Client: The target is an AlpA family transcriptional regulator from Victivallis: MIQPKTLDTLIQLATPLVACGALEQSELDELKVAVRQSKEDEGPKFPRLVRIQEAADYLGVSKKAIHDYIKDGKLKRIKFGHRSARITADSIAQFLQDSQK

The starting antibody Fv is: VH: QVQLQESGPGLVKPSETLSLTCTVSGGSISSGYSLWGWIRQPPGKGLEWIGSIDSSGSTLYNPSLKSRVTISVDTSKNQFSLKMNSMTAADTAVYYCARGDFYYDDDGDDLTFAGFMYWGQGTLVTVSS VL: QSALTQPPSVSGAPGQRVAISCTGSSANFGDDVYIHWYQQLPRTAPKLLIYGNNKRPSGVPDRFSGSQSGTSASLVITGLQPEDEADYFCQSWQGDDGTSVFGTGTKVTVL

Co-folded model of the target and the binder:
Amino acid sequence: MIQPKTLDTLIQLATPLVACGALEQSELDELKVAVRQSKEDEGPKFPRLVRIQEAADYLGVSKKAIHDYIKDGKLKRIKFGHRSARITADSIAQFLQDSQK
Amino acid sequence: QVQLQESGPGLVKPSETLSLTCTVSGGSISSGYSLWGWIRQPPGKGLEWIGSIDSSGSTLYNPSLKSRVTISVDTSKNQFSLKMNSMTAADTAVYYCARGDFYYDDDGDDLTFAGFMYWGQGTLVTVSS
Amino acid sequence: QSALTQPPSVSGAPGQRVAISCTGSSANFGDDVYIHWYQQLPRTAPKLLIYGNNKRPSGVPDRFSGSQSGTSASLVITGLQPEDEADYFCQSWQGDDGTSVFGTGTKVTVL
């Protein structure tokens, strides 16, 4: 894996190549865009979310059971506000795996 | 830093479809825990949330508008968009795009919405024949 | 969906304290209610002042504070300054499916 510091250094080293005509400015601009996209794509991603009723339907349980699982730490949620929440799909998958053990 | 800019037509005919795009710079739509929203404000009136989308494509919509609203994200262009069908004079408003982040609440285990921290400057959309 | 009710206006002299209420139904205010507050200067976009009832984003002066109790939330401005003359909106999320609702708005006038 190329470290972000290395990518920044390579961009700095490429800049004088434009001045001497060895590289077109448009080519340097394309490189900067590609490097920026590579750095941004390595950040955490927003998890896939499932409505509380959909989670209840999928697991074959009541909404109350879903809330109890959240309280017990067996399912994870993202909250928007009072009673407004969604369940992470990964925690549902983990819950099912743990139940098979 | 993070900047948002609305773009699209300022004038829409009644019954036509509004299409707006929000271009994000100084940050990536595809990463982080952020919610991307559309909010409108009729002239001289209050704020109305239209809907929101995350980078996974999951949406939340105002129930009173849901039947005619579609919000989408294009991570390759670092943009998200609003389409609103069947426009009427009542839809004349300033339309804002916004980004909201999440924080861990006081109990420490739940990511919780932290309000809309970043806003575009708004674009006036007038519905007139 | 329910509006959050705010007084249409409040006023105060420079240096004074003003408070803005944001009132919802008992169904919308409970143990984990999170109220956000926005300032809107004339002809500008809203600016987040308070999130999660009482938290200030970086750059917001500590003369702005928020609280929530029962079916009401409050934004307090101490040491009122002329640049605080603006519209103020509260916001919360309601319902299992998640509907974001803004308050009716309050105009603060500095006398």

Consultant: Every structure and binding outcome here is predicted, and nothing is measured.

Client: Numbering sequentially along each chain, judge the VH Phe102Trp variant: does predicted binding drop?

Consultant: Yes, it drops. In CDR-H3, Phe102 rests against target Phe46, Ile78 and Phe80. Tryptophan keeps the latter two but loses Phe46, suggesting that the larger ring fits this hydrophobic patch less well.

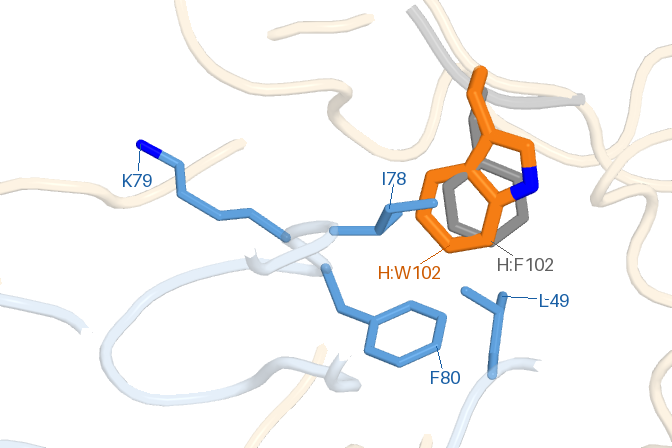
VH Phe102Trp near target Leu49, Ile78, Lys79 and Phe80, with the old side chain gray, the new orange and the target blue. Here and below, any dashes link polar atoms that lie close in one sampled model; a bond that most other predictions lack is treated as absent in the text.

Client: What is the expected outcome of VH Leu60Tyr with VH Asp105Arg?

Consultant: Probably much weaker binding, with no reliable pose. Leu60 lies against target Phe80 and Arg86, and Asp105 pairs with target Lys79. Crowding by tyrosine or repulsion from arginine could be responsible; the edits can't be separated.

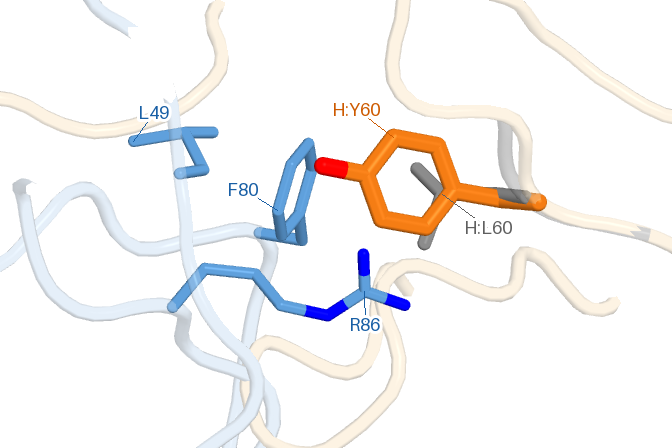
VH Leu60Tyr overlaid on the earlier pose, near target Leu49, Phe80 and Arg86.

Client: Does VH Leu35Pro weaken or strengthen modelled binding?

Consultant: It weakens it. Both residues touch target Phe80, but the pose shifts, and VH Tyr33 trades target Phe46 and Pro47 for Arg48, Leu49 and Ile78. Proline may distort the CDR-H1 backbone.

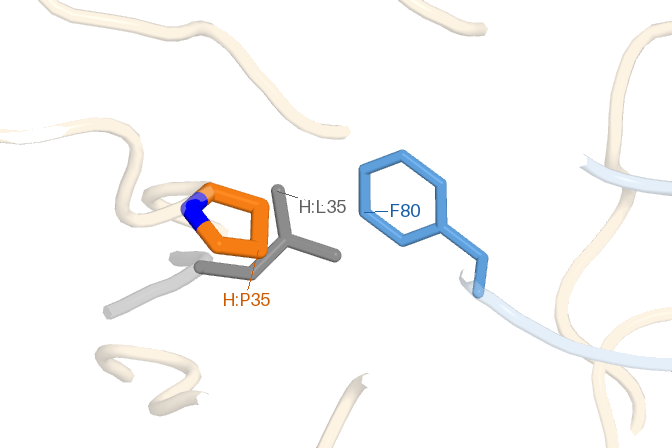
VH Leu35Pro beside target Phe80.

Client: I'm curious whether VL Asp96Glu holds the target more firmly than the baseline does.

Consultant: No, about as firmly in the prediction. This CDR-L3 position keeps its salt bridge to target Lys63 and adds a backbone hydrogen bond to Arg86, while VL Gln94 loses its bond to target Ser84. Either acid seems to serve.

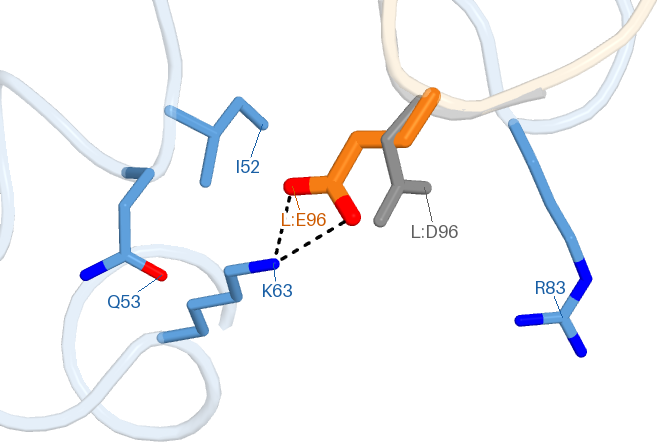
VL Asp96Glu near target Ile52, Gln53, Lys63 and Arg83.

Client: Is predicted binding lower or higher after VH Asp54Phe?

Consultant: Higher, so this becomes the baseline. In CDR-H2, the aspartate sits against target Phe46, whereas phenylalanine reaches Leu49 and Phe80. Replacing a charge on that oily surface plausibly outweighs the contacts CDR-L1 loses with target His82.

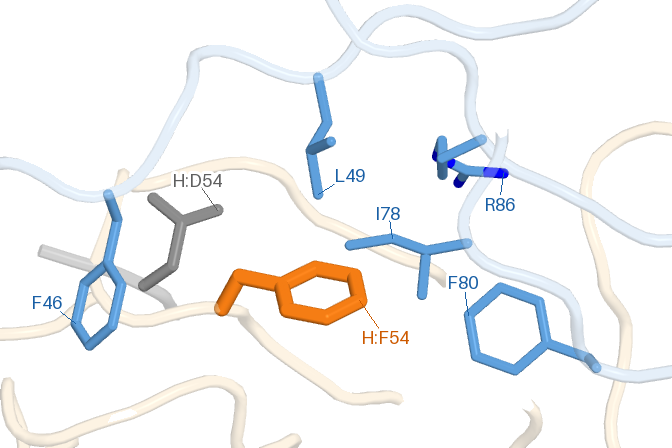
VH Asp54Phe near target Phe46, Leu49, Ile78, Phe80 and Arg86.

Client: Judge VL Asp97Tyr: does predicted binding drop?

Consultant: Yes, sharply, and no dependable pose emerges. Asp97 makes a backbone hydrogen bond to target Arg86 and, in the starting design, a salt bridge to Arg51. A bulky neutral ring probably suits this positive corner poorly.

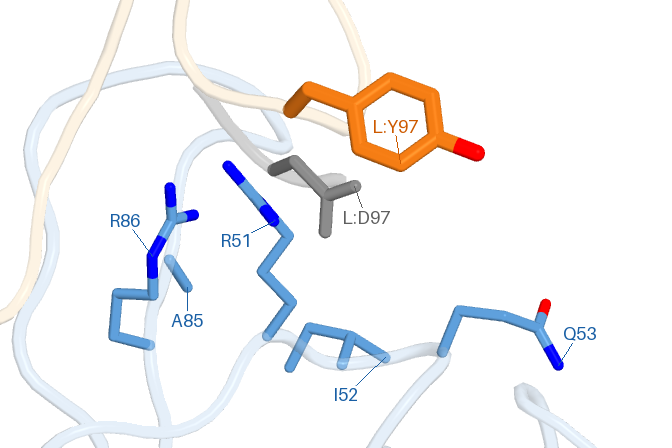
VL Asp97Tyr near target Arg51, Ile52, Gln53, Ala85 and Arg86.

Client: What is the expected outcome of VL Asp96Tyr?

Consultant: Probably greatly diminished binding, with the pose uncertain. In this baseline, Asp96 touches target Ile52, pairs with Lys63, and hydrogen-bonds to His67 and the Ala85 backbone. Tyrosine removes the charge that glutamate preserves and may also crowd the site.

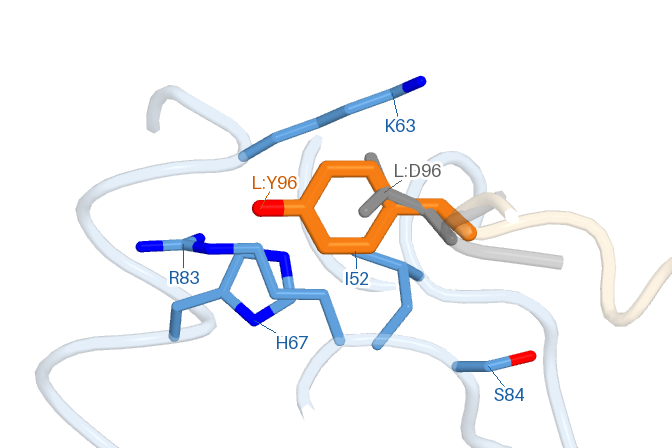
VL Asp96Tyr overlaid on the earlier pose, near target Ile52, Lys63, His67, Arg83 and Ser84.

Client: Does VH Ser58Thr with VL Asp96Ser weaken or strengthen modelled binding?

Consultant: It weakens it greatly, leaving no trustworthy pose. Ser58 hydrogen-bonds to the backbone of target Leu49, which threonine could disturb. Losing Asp96's charge beside target Lys63 is also a plausible cause, but neither edit is isolated.

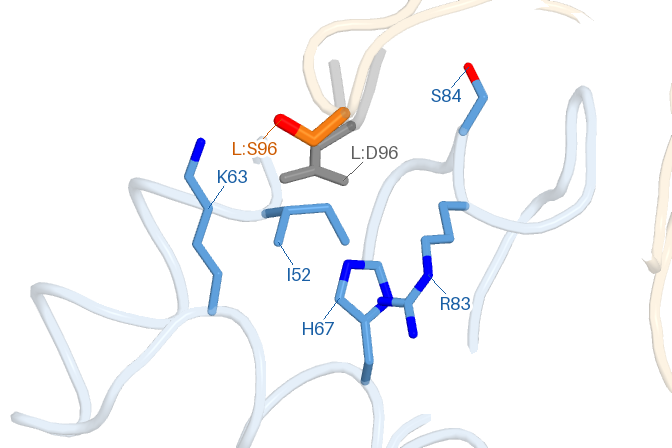
VL Asp96Ser overlaid on the earlier pose, near target Ile52, Lys63, His67, Arg83 and Ser84.

Client: Does VH Phe54Leu with VH Ser58Asn hold the target more firmly than the baseline does?

Consultant: Yes, more firmly in the prediction, and both edits carry forward. Position 54 keeps target Phe80 and exchanges Leu49 for Phe46, which VH Phe102 also regains. Asn58 only grazes target Leu49, losing the hydrogen bond. Packing around Phe46 may explain the gain, though this variant alone can't assign credit.

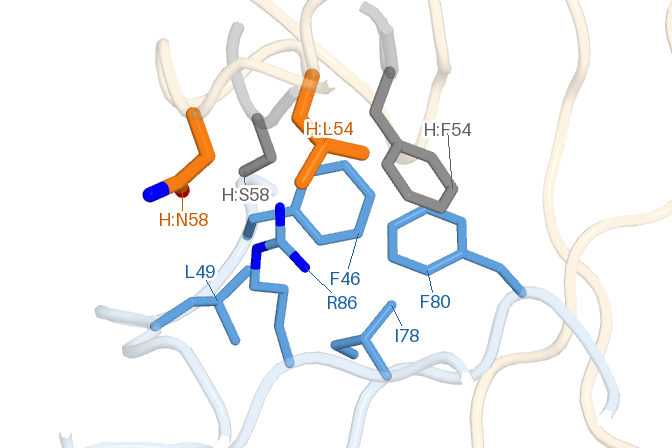
VH Phe54Leu and Ser58Asn near target Phe46, Leu49, Ile78, Phe80 and Arg86.

Client: Is predicted binding lower or higher after VH Ser30Val with VL Asp97Glu?

Consultant: Essentially the same. Serine and valine both just brush target Lys45. Glu97 keeps the salt bridge to target Arg51, adds another to Arg86 and bonds to the Gln53 backbone, without evident net benefit.

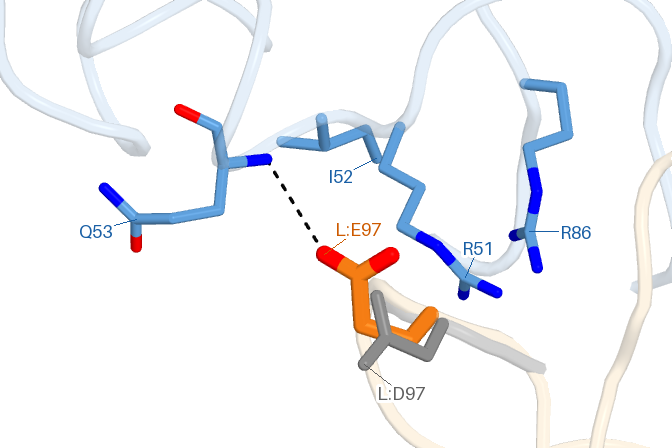
VL Asp97Glu near target Arg51, Ile52, Gln53 and Arg86.

Client: Judge VH Leu54Phe: does predicted binding drop?

Consultant: Yes, it drops. Phenylalanine adds target Leu49 to leucine's Phe46 and Phe80, but VH Ser55 and Phe102 both lose Phe46. With Asn58 held constant, leucine is favored, perhaps because it leaves its neighbors room.

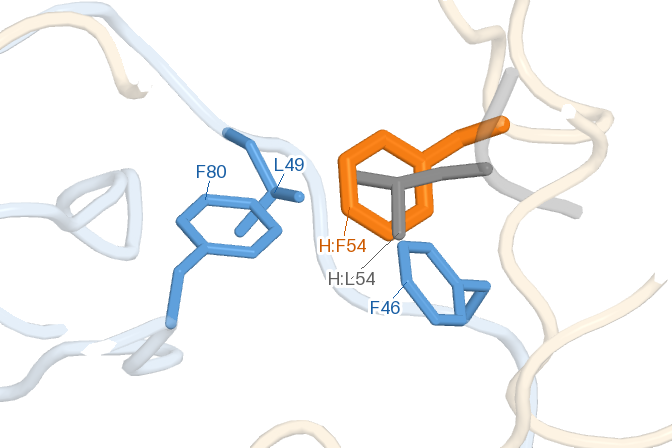
VH Leu54Phe near target Phe46, Leu49 and Phe80.

Client: What is the expected outcome of VH Asp105Ser?

Consultant: Probably unchanged binding. The salt bridge to target Lys79 disappears, and serine finds no lasting partner. That bridge seems dispensable, perhaps because water competes for it or because VL Asp32 gains a backbone hydrogen bond to Lys79.

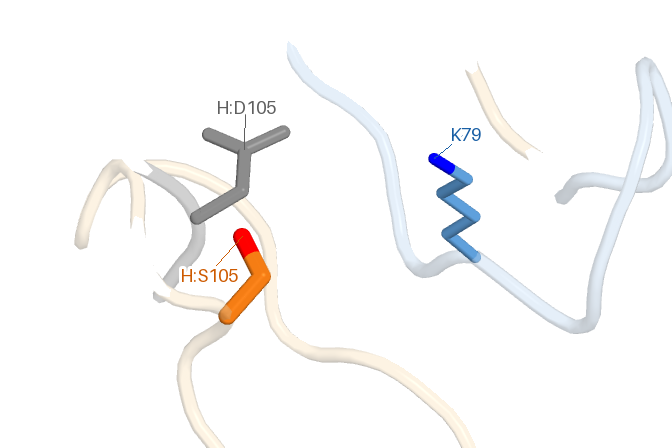
VH Asp105Ser beside target Lys79.

Client: Does VH Phe113Asn weaken or strengthen modelled binding?

Consultant: It weakens it greatly. Asparagine keeps this CDR-H3 position's backbone pairing with target Lys79 and still touches Phe80, but a small amide is probably a poor substitute for a ring there. VH Leu54 also loses Phe80, and VH Thr59 its bonds to target Arg51 and Arg86.

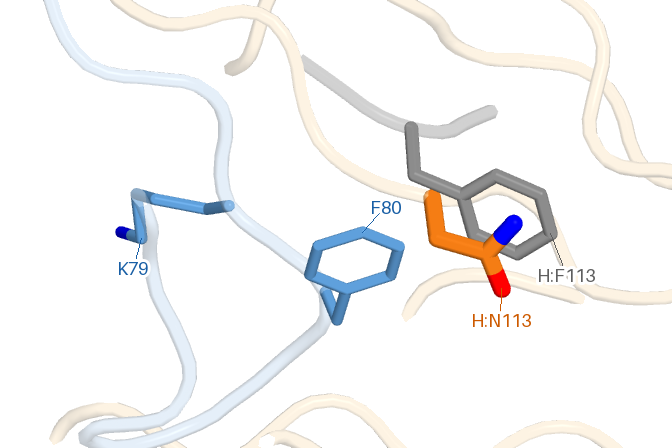
VH Phe113Asn beside target Lys79 and Phe80.

Client: Does VL Asp97Glu alone hold the target more firmly than the baseline does?

Consultant: No, just as firmly in the prediction. Glutamate again pairs with target Arg51 and Arg86, where aspartate's salt bridge is to Arg51 only. The charge appears to matter more than the reach.

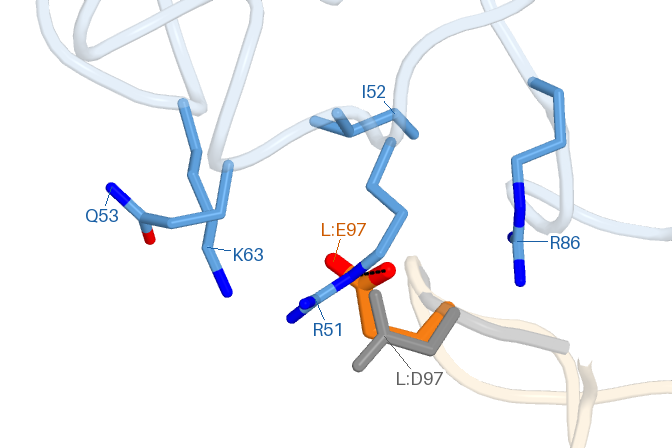
VL Asp97Glu near target Arg51, Ile52, Gln53, Lys63 and Arg86.

Client: Is predicted binding lower or higher after VL Tyr34Ser?

Consultant: Higher, making this the baseline. In CDR-L1, tyrosine leans on target Lys79, while serine merely skims Phe80 and Gly81. VL Asp32 swaps a backbone bond to target His82 for one to Lys79, but it does that with VH Asp105Ser too, without benefit. Relief of crowding is possible; the contacts don't settle it.

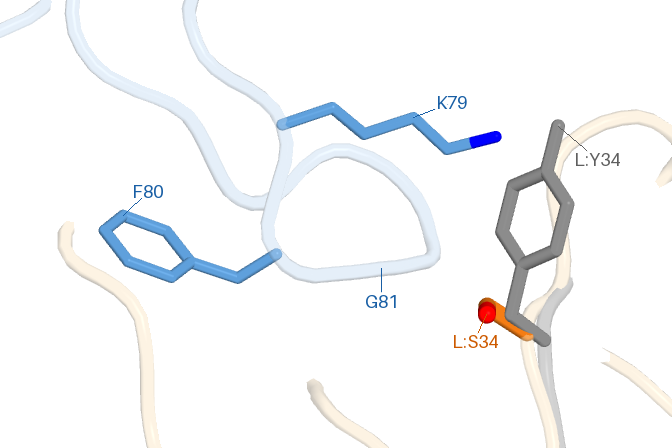
VL Tyr34Ser near target Lys79, Phe80 and Gly81.

Client: Judge VH Phe102Leu: does predicted binding drop?

Consultant: Yes, it drops. Leucine keeps target Phe46 and Ile78 but loses Phe80. Since tryptophan loses Phe46 instead, phenylalanine seems best sized to span the patch.

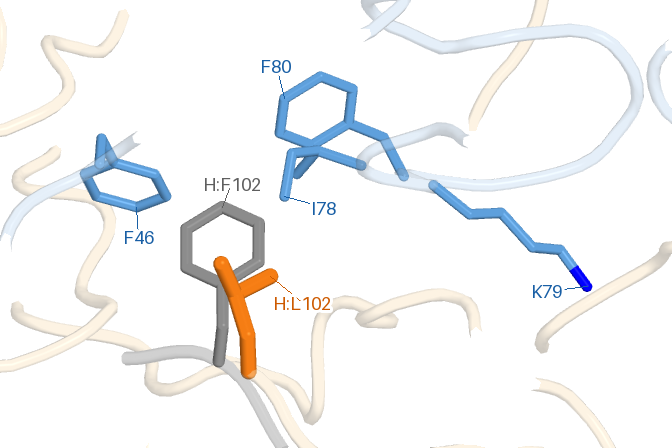
VH Phe102Leu near target Phe46, Ile78, Lys79 and Phe80.

Client: What is the expected outcome of VH Ser30Gly?

Consultant: Probably unchanged binding. Like serine, glycine hardly reaches target Lys45, so this edge of CDR-H1 appears to contribute little.

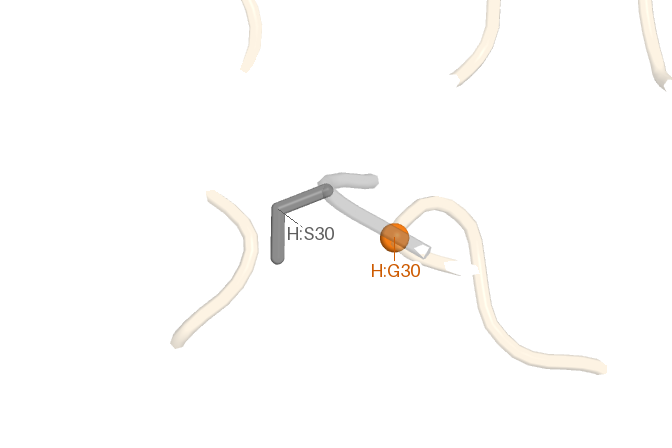
VH Ser30Gly, with no target residue close enough to draw.

Client: Which design comes out best?

Consultant: The one carrying VH Asp54Leu, VH Ser58Asn and VL Tyr34Ser. It has a confidently modelled interface and far better predicted binding than the start: VH: QVQLQESGPGLVKPSETLSLTCTVSGGSISSGYSLWGWIRQPPGKGLEWIGSILSSGNTLYNPSLKSRVTISVDTSKNQFSLKMNSMTAADTAVYYCARGDFYYDDDGDDLTFAGFMYWGQGTLVTVSS VL: QSALTQPPSVSGAPGQRVAISCTGSSANFGDDVSIHWYQQLPRTAPKLLIYGNNKRPSGVPDRFSGSQSGTSASLVITGLQPEDEADYFCQSWQGDDGTSVFGTGTKVTVL

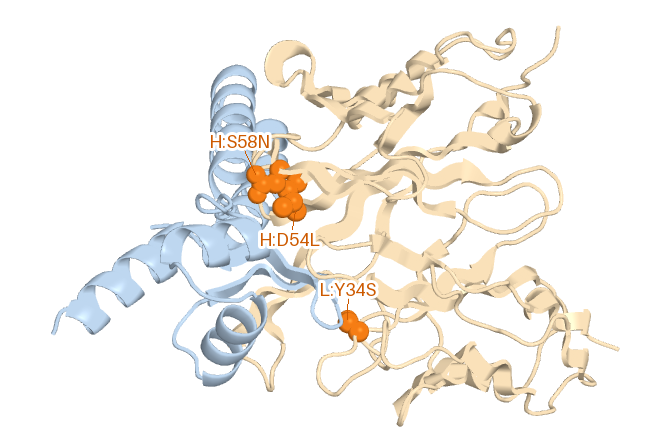
The final complex, with the target pale blue, the binder pale orange and side chains that differ from the start as orange spheres.

Client: What does this target want from a binder?

Consultant: The predictions favor well-fitted hydrophobic side chains over target Phe46, Ile78 and Phe80: leucine at VH 54 and phenylalanine at VH 102 and 113, supported by VH Leu35 and Leu60. VH Leu111 and Phe113 also pair their backbones with target Lys79.

They favor acids at VL 96, facing target Lys63, and VL 97, facing Arg51 and Arg86, with aspartate and glutamate faring alike. Serine does better than tyrosine at VL 34, while VH 30 and the VH Asp105 salt bridge seem to matter little.

They argue against losing either CDR-L3 acid, resizing VH Phe102, putting proline at VH 35, or placing aspartate at VH 54 or asparagine at VH 113 against the hydrophobic patch.